Changing a minibinder against an Ahniella DUF4166 protein

The target is a DUF4166 domain-containing protein from Ahniella, possibly just one domain of it.

Target sequence: MSADIPTLATPRLFQSLLGAGFAQLPAANQAMHQIAGRSEAHGHARIERGRNLLARLVGAMARMPTAADRAPLCVRFDTVNPYTEQWTRRFGTQAFSSRLAMEHGALVERLFPLTLRFRLQVADGVLHWQLLDARVLGLIPMPRWFAPSVEAREWSDAGRYHFLAGVSLPGVGLIVRYQGSLDAPKPCPF

Its site is largely hydrophobic. One side is helical and presents L53, L54, L57 and M61, with R56 adding a positive charge. The other consists of strands and loops, including V136, W145, F146 and the stretch from L169 to V172.

The binder has 64 residues in four helices and starts as: LLFLFLFFYFRFGKAFHDFFSKLNEKGENEEEAFEELGEEYAKKNPEFKKFVEFMKKMMKKYFS

The two are predicted to dock like this:
């Protein structure tokens, strides 16, 4: 069958994962996923937290941002290599980081102590992240009855990048959900 | 700390879900009921006592 065909451009993580599907994303979404070096995007997000005792503690222990109707948001994107990015999400004064990489055709997000594997799909201009599985410390698979439920989408509205991300645990309920929008990313110094 | 929570979450399985389901039924009284219900479950399983103590420590750390 066909051999490796050299790429004229240097594809980034999401371009590699989505292939031809990347071009189906709206321009604002494509721009968010074509970062070289370091860039920041600014915007706002609504943050929801689970209200029961266990959900509140889990969210706190995971250092998830506290609930807010409209928190300032800054996302910093660092390109580690063409197949690996580091994202630092800052909601007001609270921040968390994760490392995203392509492994065996899937998007792998490492957010200690969890490793999450996703399949990416584009439908009607919306990028969906479908959770395939979760592991603890990179090794211990979470059985289905304990694995997180993840809701994750990206789209464009009025030329702006929009997103939603939510995480729930069986027996606990909603841990955190945040949704909002970002301005176009801008290069920033290291 | 999250790792320790996940350890307890996996370790106790149905007992964990049962405990928190009953605790959640208390609604606004969850924090008040935690001690009493925790003692009840710890009688049945001494290892659960370690979980209860861990959770009390986390509540003190994050809720005050």
């Amino acid at each position: 069958m066909s051999a490796d065909i050299p790429t004229l451009a240097t594809p980034r993580l999401f371009q590699s994962l989505l292939g031809a599907g990347f071009a189906q994303l709206p321009a604002a979404n494509q721009a968010m996923h074509q970062i070289a070096g370091r860039s920041e995007a600014h915007g706002h997000a609504r943050i929801e937290r689970g209200r029961n005792l266990l959900a509140r503690l889990v969210g706190a222990m995971a250092r998830m941002p506290t609930a807010a109707d409209r928190a300032p948001l800054c996302v910093r994107f660092d390109t580690v290599n063409p197949y690996t990015e580091q994202w630092t999400r800052r909601f007001g004064t609270q921040a968390f980081s994760s490392r995203l990489a392509m492994e065996h055709g899937a998007l792998v997000e490492r957010l200690f102590p969890l490793t999450l594997r996703f399949r990416l799909q584009v439908a009607d201009g919306v990028l969906h992240w479908q959770l395939l599985d979760a592991r603890v410390l990179g090794l211990i698979p979470m059985p289905r009855w304990f694995a997180p439920s993840v809701e994750a989408r990206e789209w464009s509205d009025a030329g702006r990048y929009h997103f939603l991300a939510g995480v729930s645990l069986p027996g606990v309920g909603l841990i955190v959900r945040y949704q909002g929008s970002l301005d176009a990313p801008k290069p920033c110094p290291f | 700390l999250l790792f320790l929570f996940l350890f307890f979450y996996f370790r106790f399985g149905k007992a964990f879900h049962d405990f928190f389901s009953k605790l959640n039924e208390k609604g606004e009284n969850e924090e008040e009921a935690f001690e009493e219900l925790g003692e009840e479950y710890a009688k049945k399983n001494p290892e659960f006592k370690k979980f209860v103590e861990f959770m009390k420590k986390m509540m003190k750390k994050y809720f005050s």

All structures and outcomes here are computational predictions of the interface, not measurements. Each mutant is built on the best design so far, called the working design, and compared with it. Every change is to the binder.

With Y9->E and M59->I, predicted binding is reduced. Y9 in helix 1 rests on the target's F146 and hydrogen-bonds to the backbone of F146 and P170, while M59 in helix 4 touches the target's L53 and L57. Glutamate may suit that oily spot badly, but the mutant cannot be placed reliably and either change could be responsible. Both are dropped.

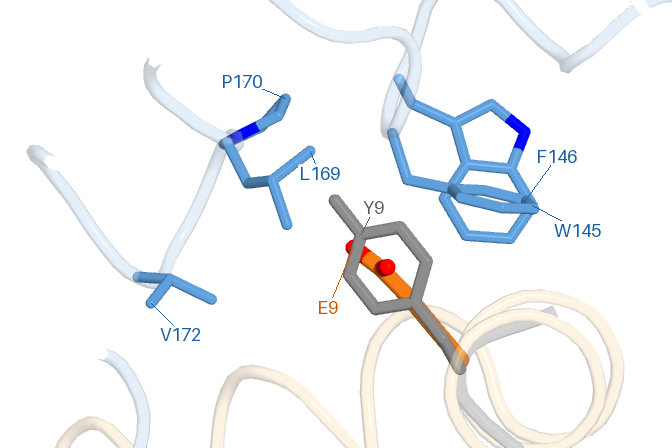
Y9->E near the target's F146 and P170, with the old side chain gray, the new one orange and target residues blue. The close-ups each come from a single predicted structure, whose polar contacts are dashed; the text goes by what most predictions agree on, which may be fewer bonds.

E28->D leaves predicted binding essentially unchanged. Neither acid makes steady contact with the target from this binder loop, which probably explains why the shorter side chain matters little. E28 stays.

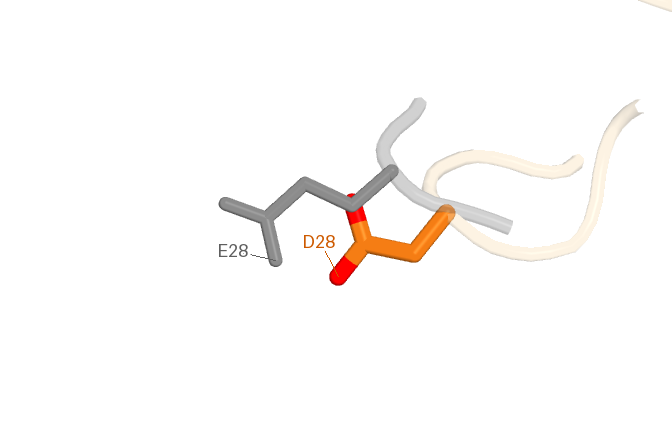
E28->D, with no target residue close enough to draw.

For L23->M, predicted binding is about the same. Leucine and methionine, both hydrophobic, only graze the target's L53 from helix 2. The binder's E30 gains a salt bridge to the target's R56 and E31 loses touch with L53, but the working design stands.

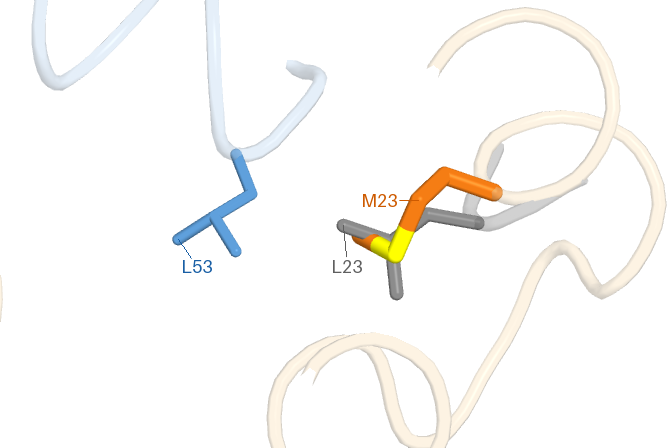
L23->M beside the target's L53.

Y9->F makes little difference to predicted binding. Removing the hydroxyl costs the hydrogen bonds to the target's backbone, but the ring stays on F146 and also meets W145. Added nonpolar contact may offset the loss. The change is not kept.

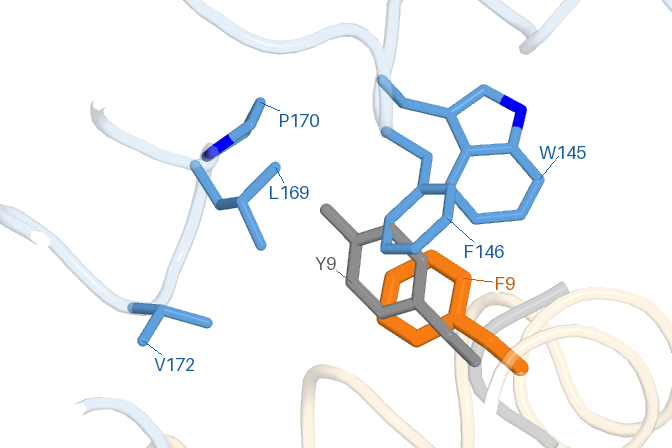
Y9->F with the target's W145, F146 and P170.

The mutant with F7->L and Y9->R is a better predicted binder and becomes the working design. Position 7 has no steady target contact before or after. R9 keeps tyrosine's hydrogen bonds to the backbone of the target's F146 and P170, lies against F146 and also reaches L169. Arginine plausibly fits because its long stem can cover nonpolar surface while its tip donates hydrogen bonds, though the two changes are not tested apart.

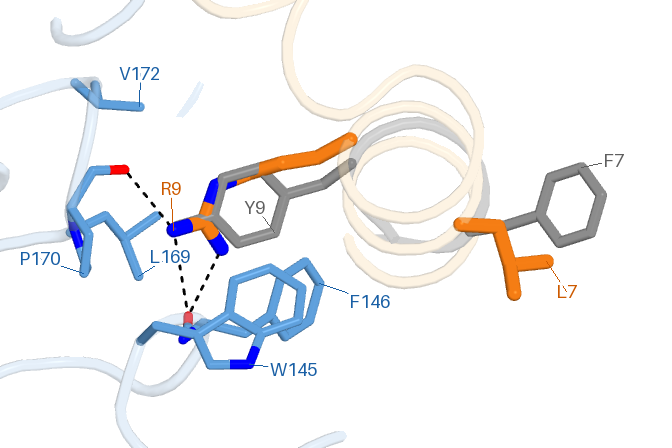
Y9->R and F7->L, with the target's F146, L169 and P170.

Combining R9->F, F10->L and F48->M gives a poorer predicted binder, and all three are discarded. R9's hydrogen bonds cannot be made by phenylalanine, and F10's ring, which sat on the target's W145 and F146, is gone. F48 had no steady target contact. No dependable pose emerges, and since phenylalanine at 9 was tolerated earlier, it cannot simply take the blame.

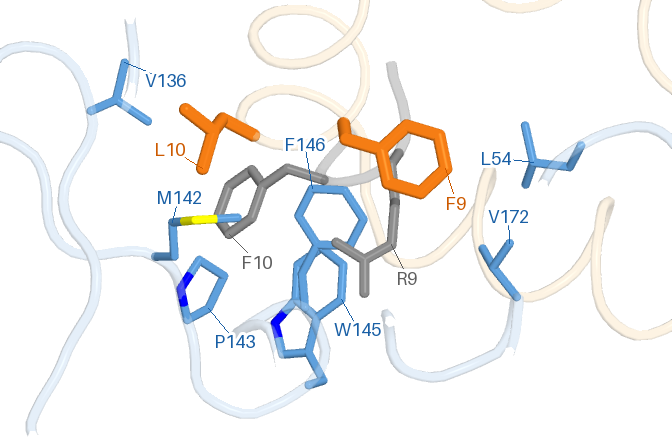
R9->F and F10->L near the target's W145 and F146.

E30->Y reduces predicted binding. From helix 3, glutamate touches the target's L53, hydrogen-bonds to its backbone and pairs with R56. Tyrosine keeps only the packing, and the binder's F34 also loses L53. This edge of the site seems to prefer an acid to an uncharged ring, so E30 remains.

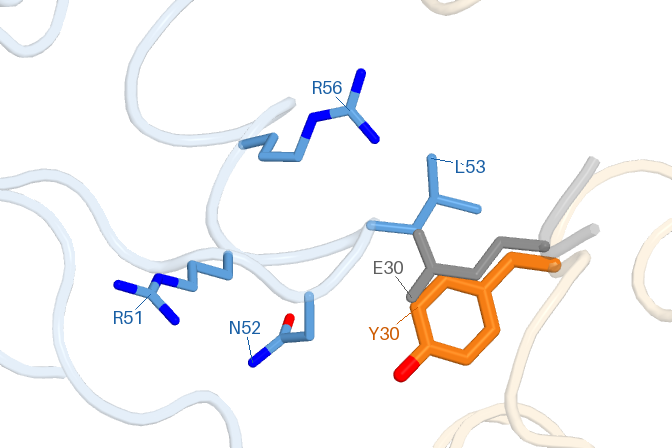
E30->Y beside the target's N52, L53 and R56.

On its own, F48->M makes a poorer predicted binder. Neither residue holds a contact with the target from helix 4, yet the pose shifts: the binder's L2 leaves the target's A62 and P113, and F3 leaves P113, despite gains around helix 3. Perhaps the ring supports the binder's own fold, so a residue can matter without touching the target. F48 is retained.

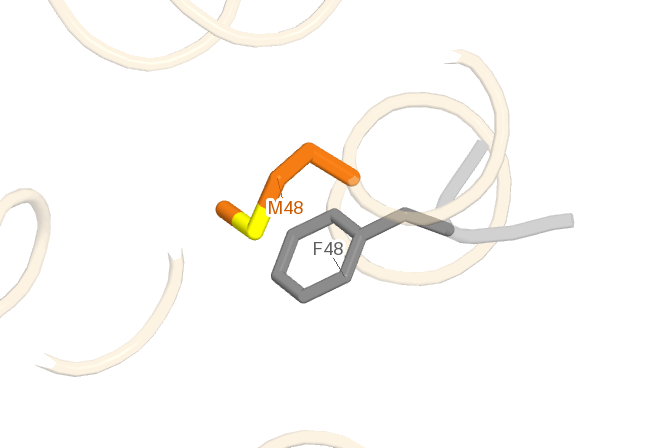
F48->M, with no target residue near enough to show.

With F10->M, F20->S and N24->Q together, predicted binding is improved, and all three enter the working design. M10 keeps the target's F146 but gives up W145. In helix 2, F20's contact with the target's L54 gives way to a serine hydrogen bond to the backbone of G171. N24 only brushed the target's N52, whereas the longer Q24 rests on it and hydrogen-bonds to the backbone of V172. Polar side chains may suit this available backbone, although no single change can be credited.

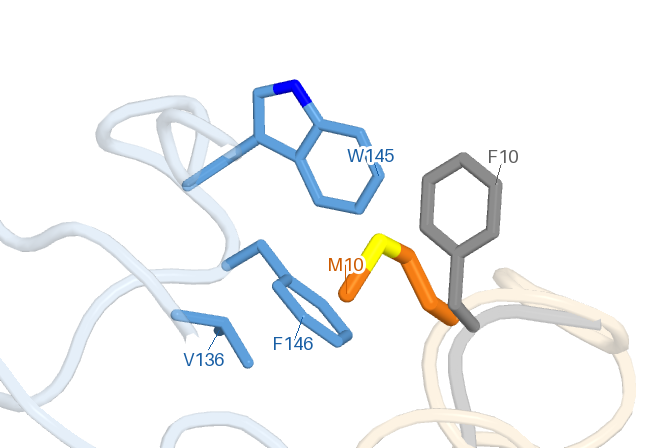
F10->M with the target's V136, W145 and F146.

Predicted binding is reduced by H17->W. Histidine in helix 2 lies against the target's P170 and G171. Tryptophan keeps those contacts and adds packing and a backbone hydrogen bond at W145, while the binder's L23 loses the target's L54. The contacts do not readily explain the result, though the bulky, rigid ring may fit awkwardly. It is not carried forward.

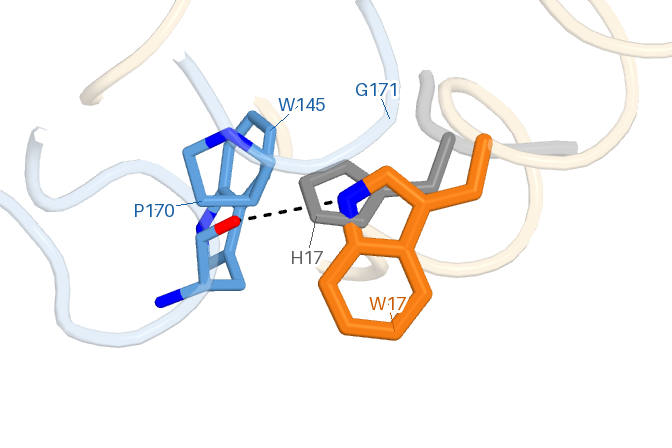
H17->W against the target's W145, P170 and G171.

L1->M with L23->F yields a far poorer predicted binder. In the working design, L1 at the chain's tip touches the target's M61, and L23 now sits on L53 and L54. A ring at 23 could crowd those leucines, but with no trustworthy pose and two changes, that is a guess. Both leucines of the binder stay.

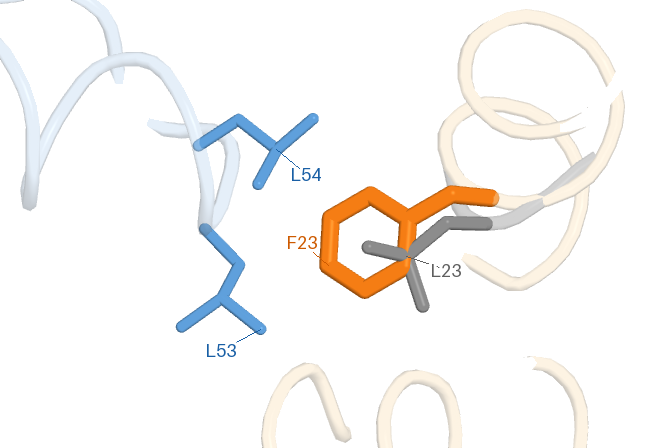
L23->F, overlaid on the working design's pose, by the target's L53 and L54.

When E31->N, F34->H and F54->M are combined, predicted binding is greatly reduced. The binder's E31 and F34 both lean on the target's L53, and its F54 on M61. The mutant has no reliable placement. Losing two phenylalanines, one to a polar ring, may strip hydrophobic cover from the target's helix or loosen the binder's fold. None of the three is adopted.

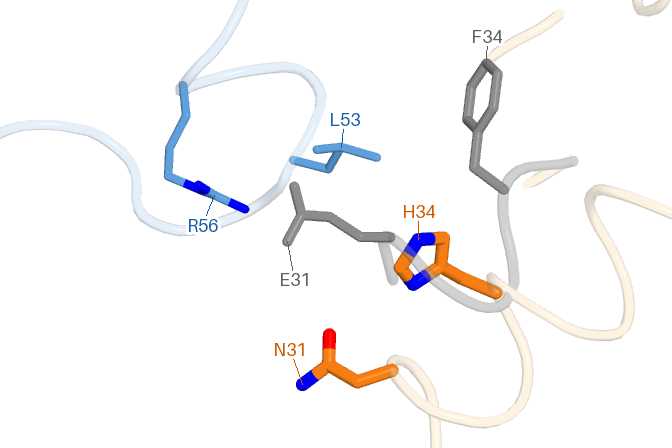
E31->N and F34->H, overlaid on the working design's pose, near the target's L53 and R56.

F63->L produces a better predicted binder and joins the working design. Near the end of helix 4, phenylalanine spans the target's L53, R56 and L57, while leucine touches just L57. Contact is lost, so the gain has no obvious source, though a smaller hydrophobic side chain may settle more easily here.

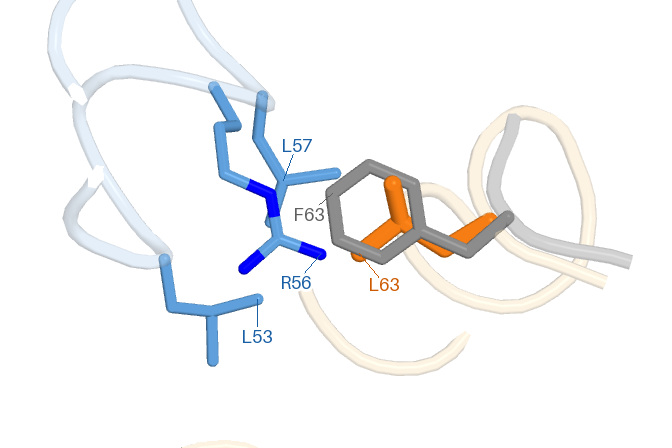
F63->L beside the target's L53, R56 and L57.

The pair R9->K and E30->D lowers predicted binding and is set aside. Lysine still touches the target's F146 and hydrogen-bonds to the backbone of P170, but loses L169 and the bond to F146. Aspartate hardly reaches the target's L53, giving up glutamate's backbone hydrogen bond there and its contact with N52. Both charges are preserved, which suggests that length or shape matters at one or both positions.

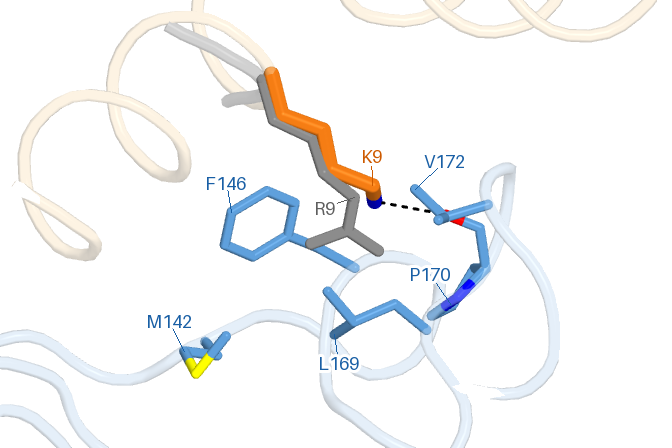
R9->K with the target's F146, L169 and P170.

With R9->V and E31->Y, predicted binding is roughly unchanged. Valine cannot make arginine's hydrogen bonds but nestles against the target's W145 and F146, and Y31 touches L53 as glutamate did. The binder's E30 trades its backbone hydrogen bond for a salt bridge with the target's R56. Nonpolar contact again seems able to substitute at position 9, although the second change clouds this. The working design keeps R9 and E31.

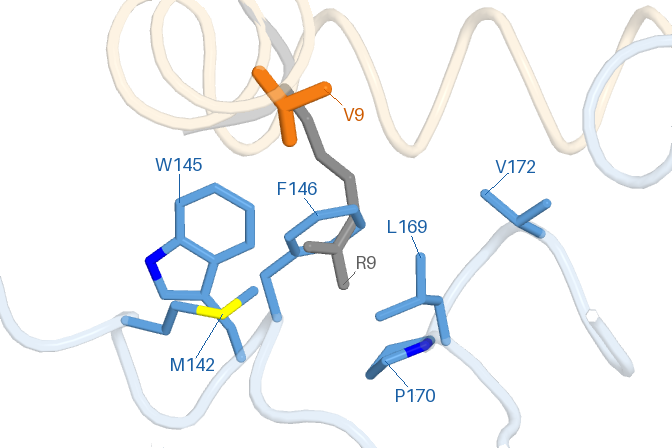
R9->V with the target's W145, F146 and P170.

H17->M improves predicted binding and is kept. Methionine preserves histidine's contacts with the target's P170 and G171 and extends to F146. In helix 1, L6 and L7 gain the target's V136 as F3 leaves it, and F5 gains V172. A slim, flexible hydrophobic chain may follow this surface better than either ring tried here.

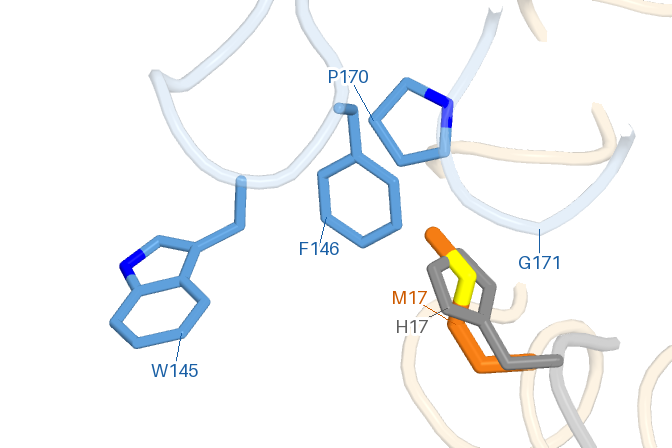
H17->M against the target's F146, P170 and G171.

This mutant is the best design overall, carrying F7->L, Y9->R, F10->M, H17->M, F20->S, N24->Q and F63->L. It is a far better predicted binder than the start, and its interface is modelled with confidence.

Final sequence: LLFLFLLFRMRFGKAFMDFSSKLQEKGENEEEAFEELGEEYAKKNPEFKKFVEFMKKMMKKYLS

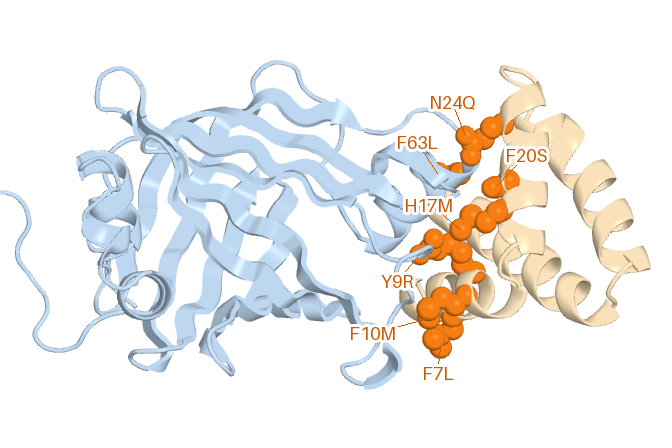
The final complex, with the target pale blue, the binder pale orange and side chains that differ from the start as orange spheres.

The predictions favor broad hydrophobic cover with a few well-placed polar groups. The binder's L2, F3, F5, L6 and L7 spread over the target's surface from V58 and M61 to P113 and V136, while its F16, L23, F34, F54, M58, M59 and Y62 cover the target's helical side. Position 9 needs to meet the target's F146, with arginine in the best design and tyrosine, phenylalanine or valine workable in some settings. Methionine is favored at 17 and leucine at 63, each on the evidence of a single change. Glutamate is preferred at 30, beside the target's N52 and L53. Serine at 20 and glutamine at 24, both bonding to the backbone of the target's G171 in the final model, are favored as a set with methionine at 10.

The predictions argue against tryptophan at 17, tyrosine at 30 and methionine in place of F48. Evidence from combined changes also urges caution with an acid at 9, a shorter acid at 30, a ring at 23 and the removal of the binder's F34 and F54. On this target, how a side chain fits appears to matter more than how much it touches.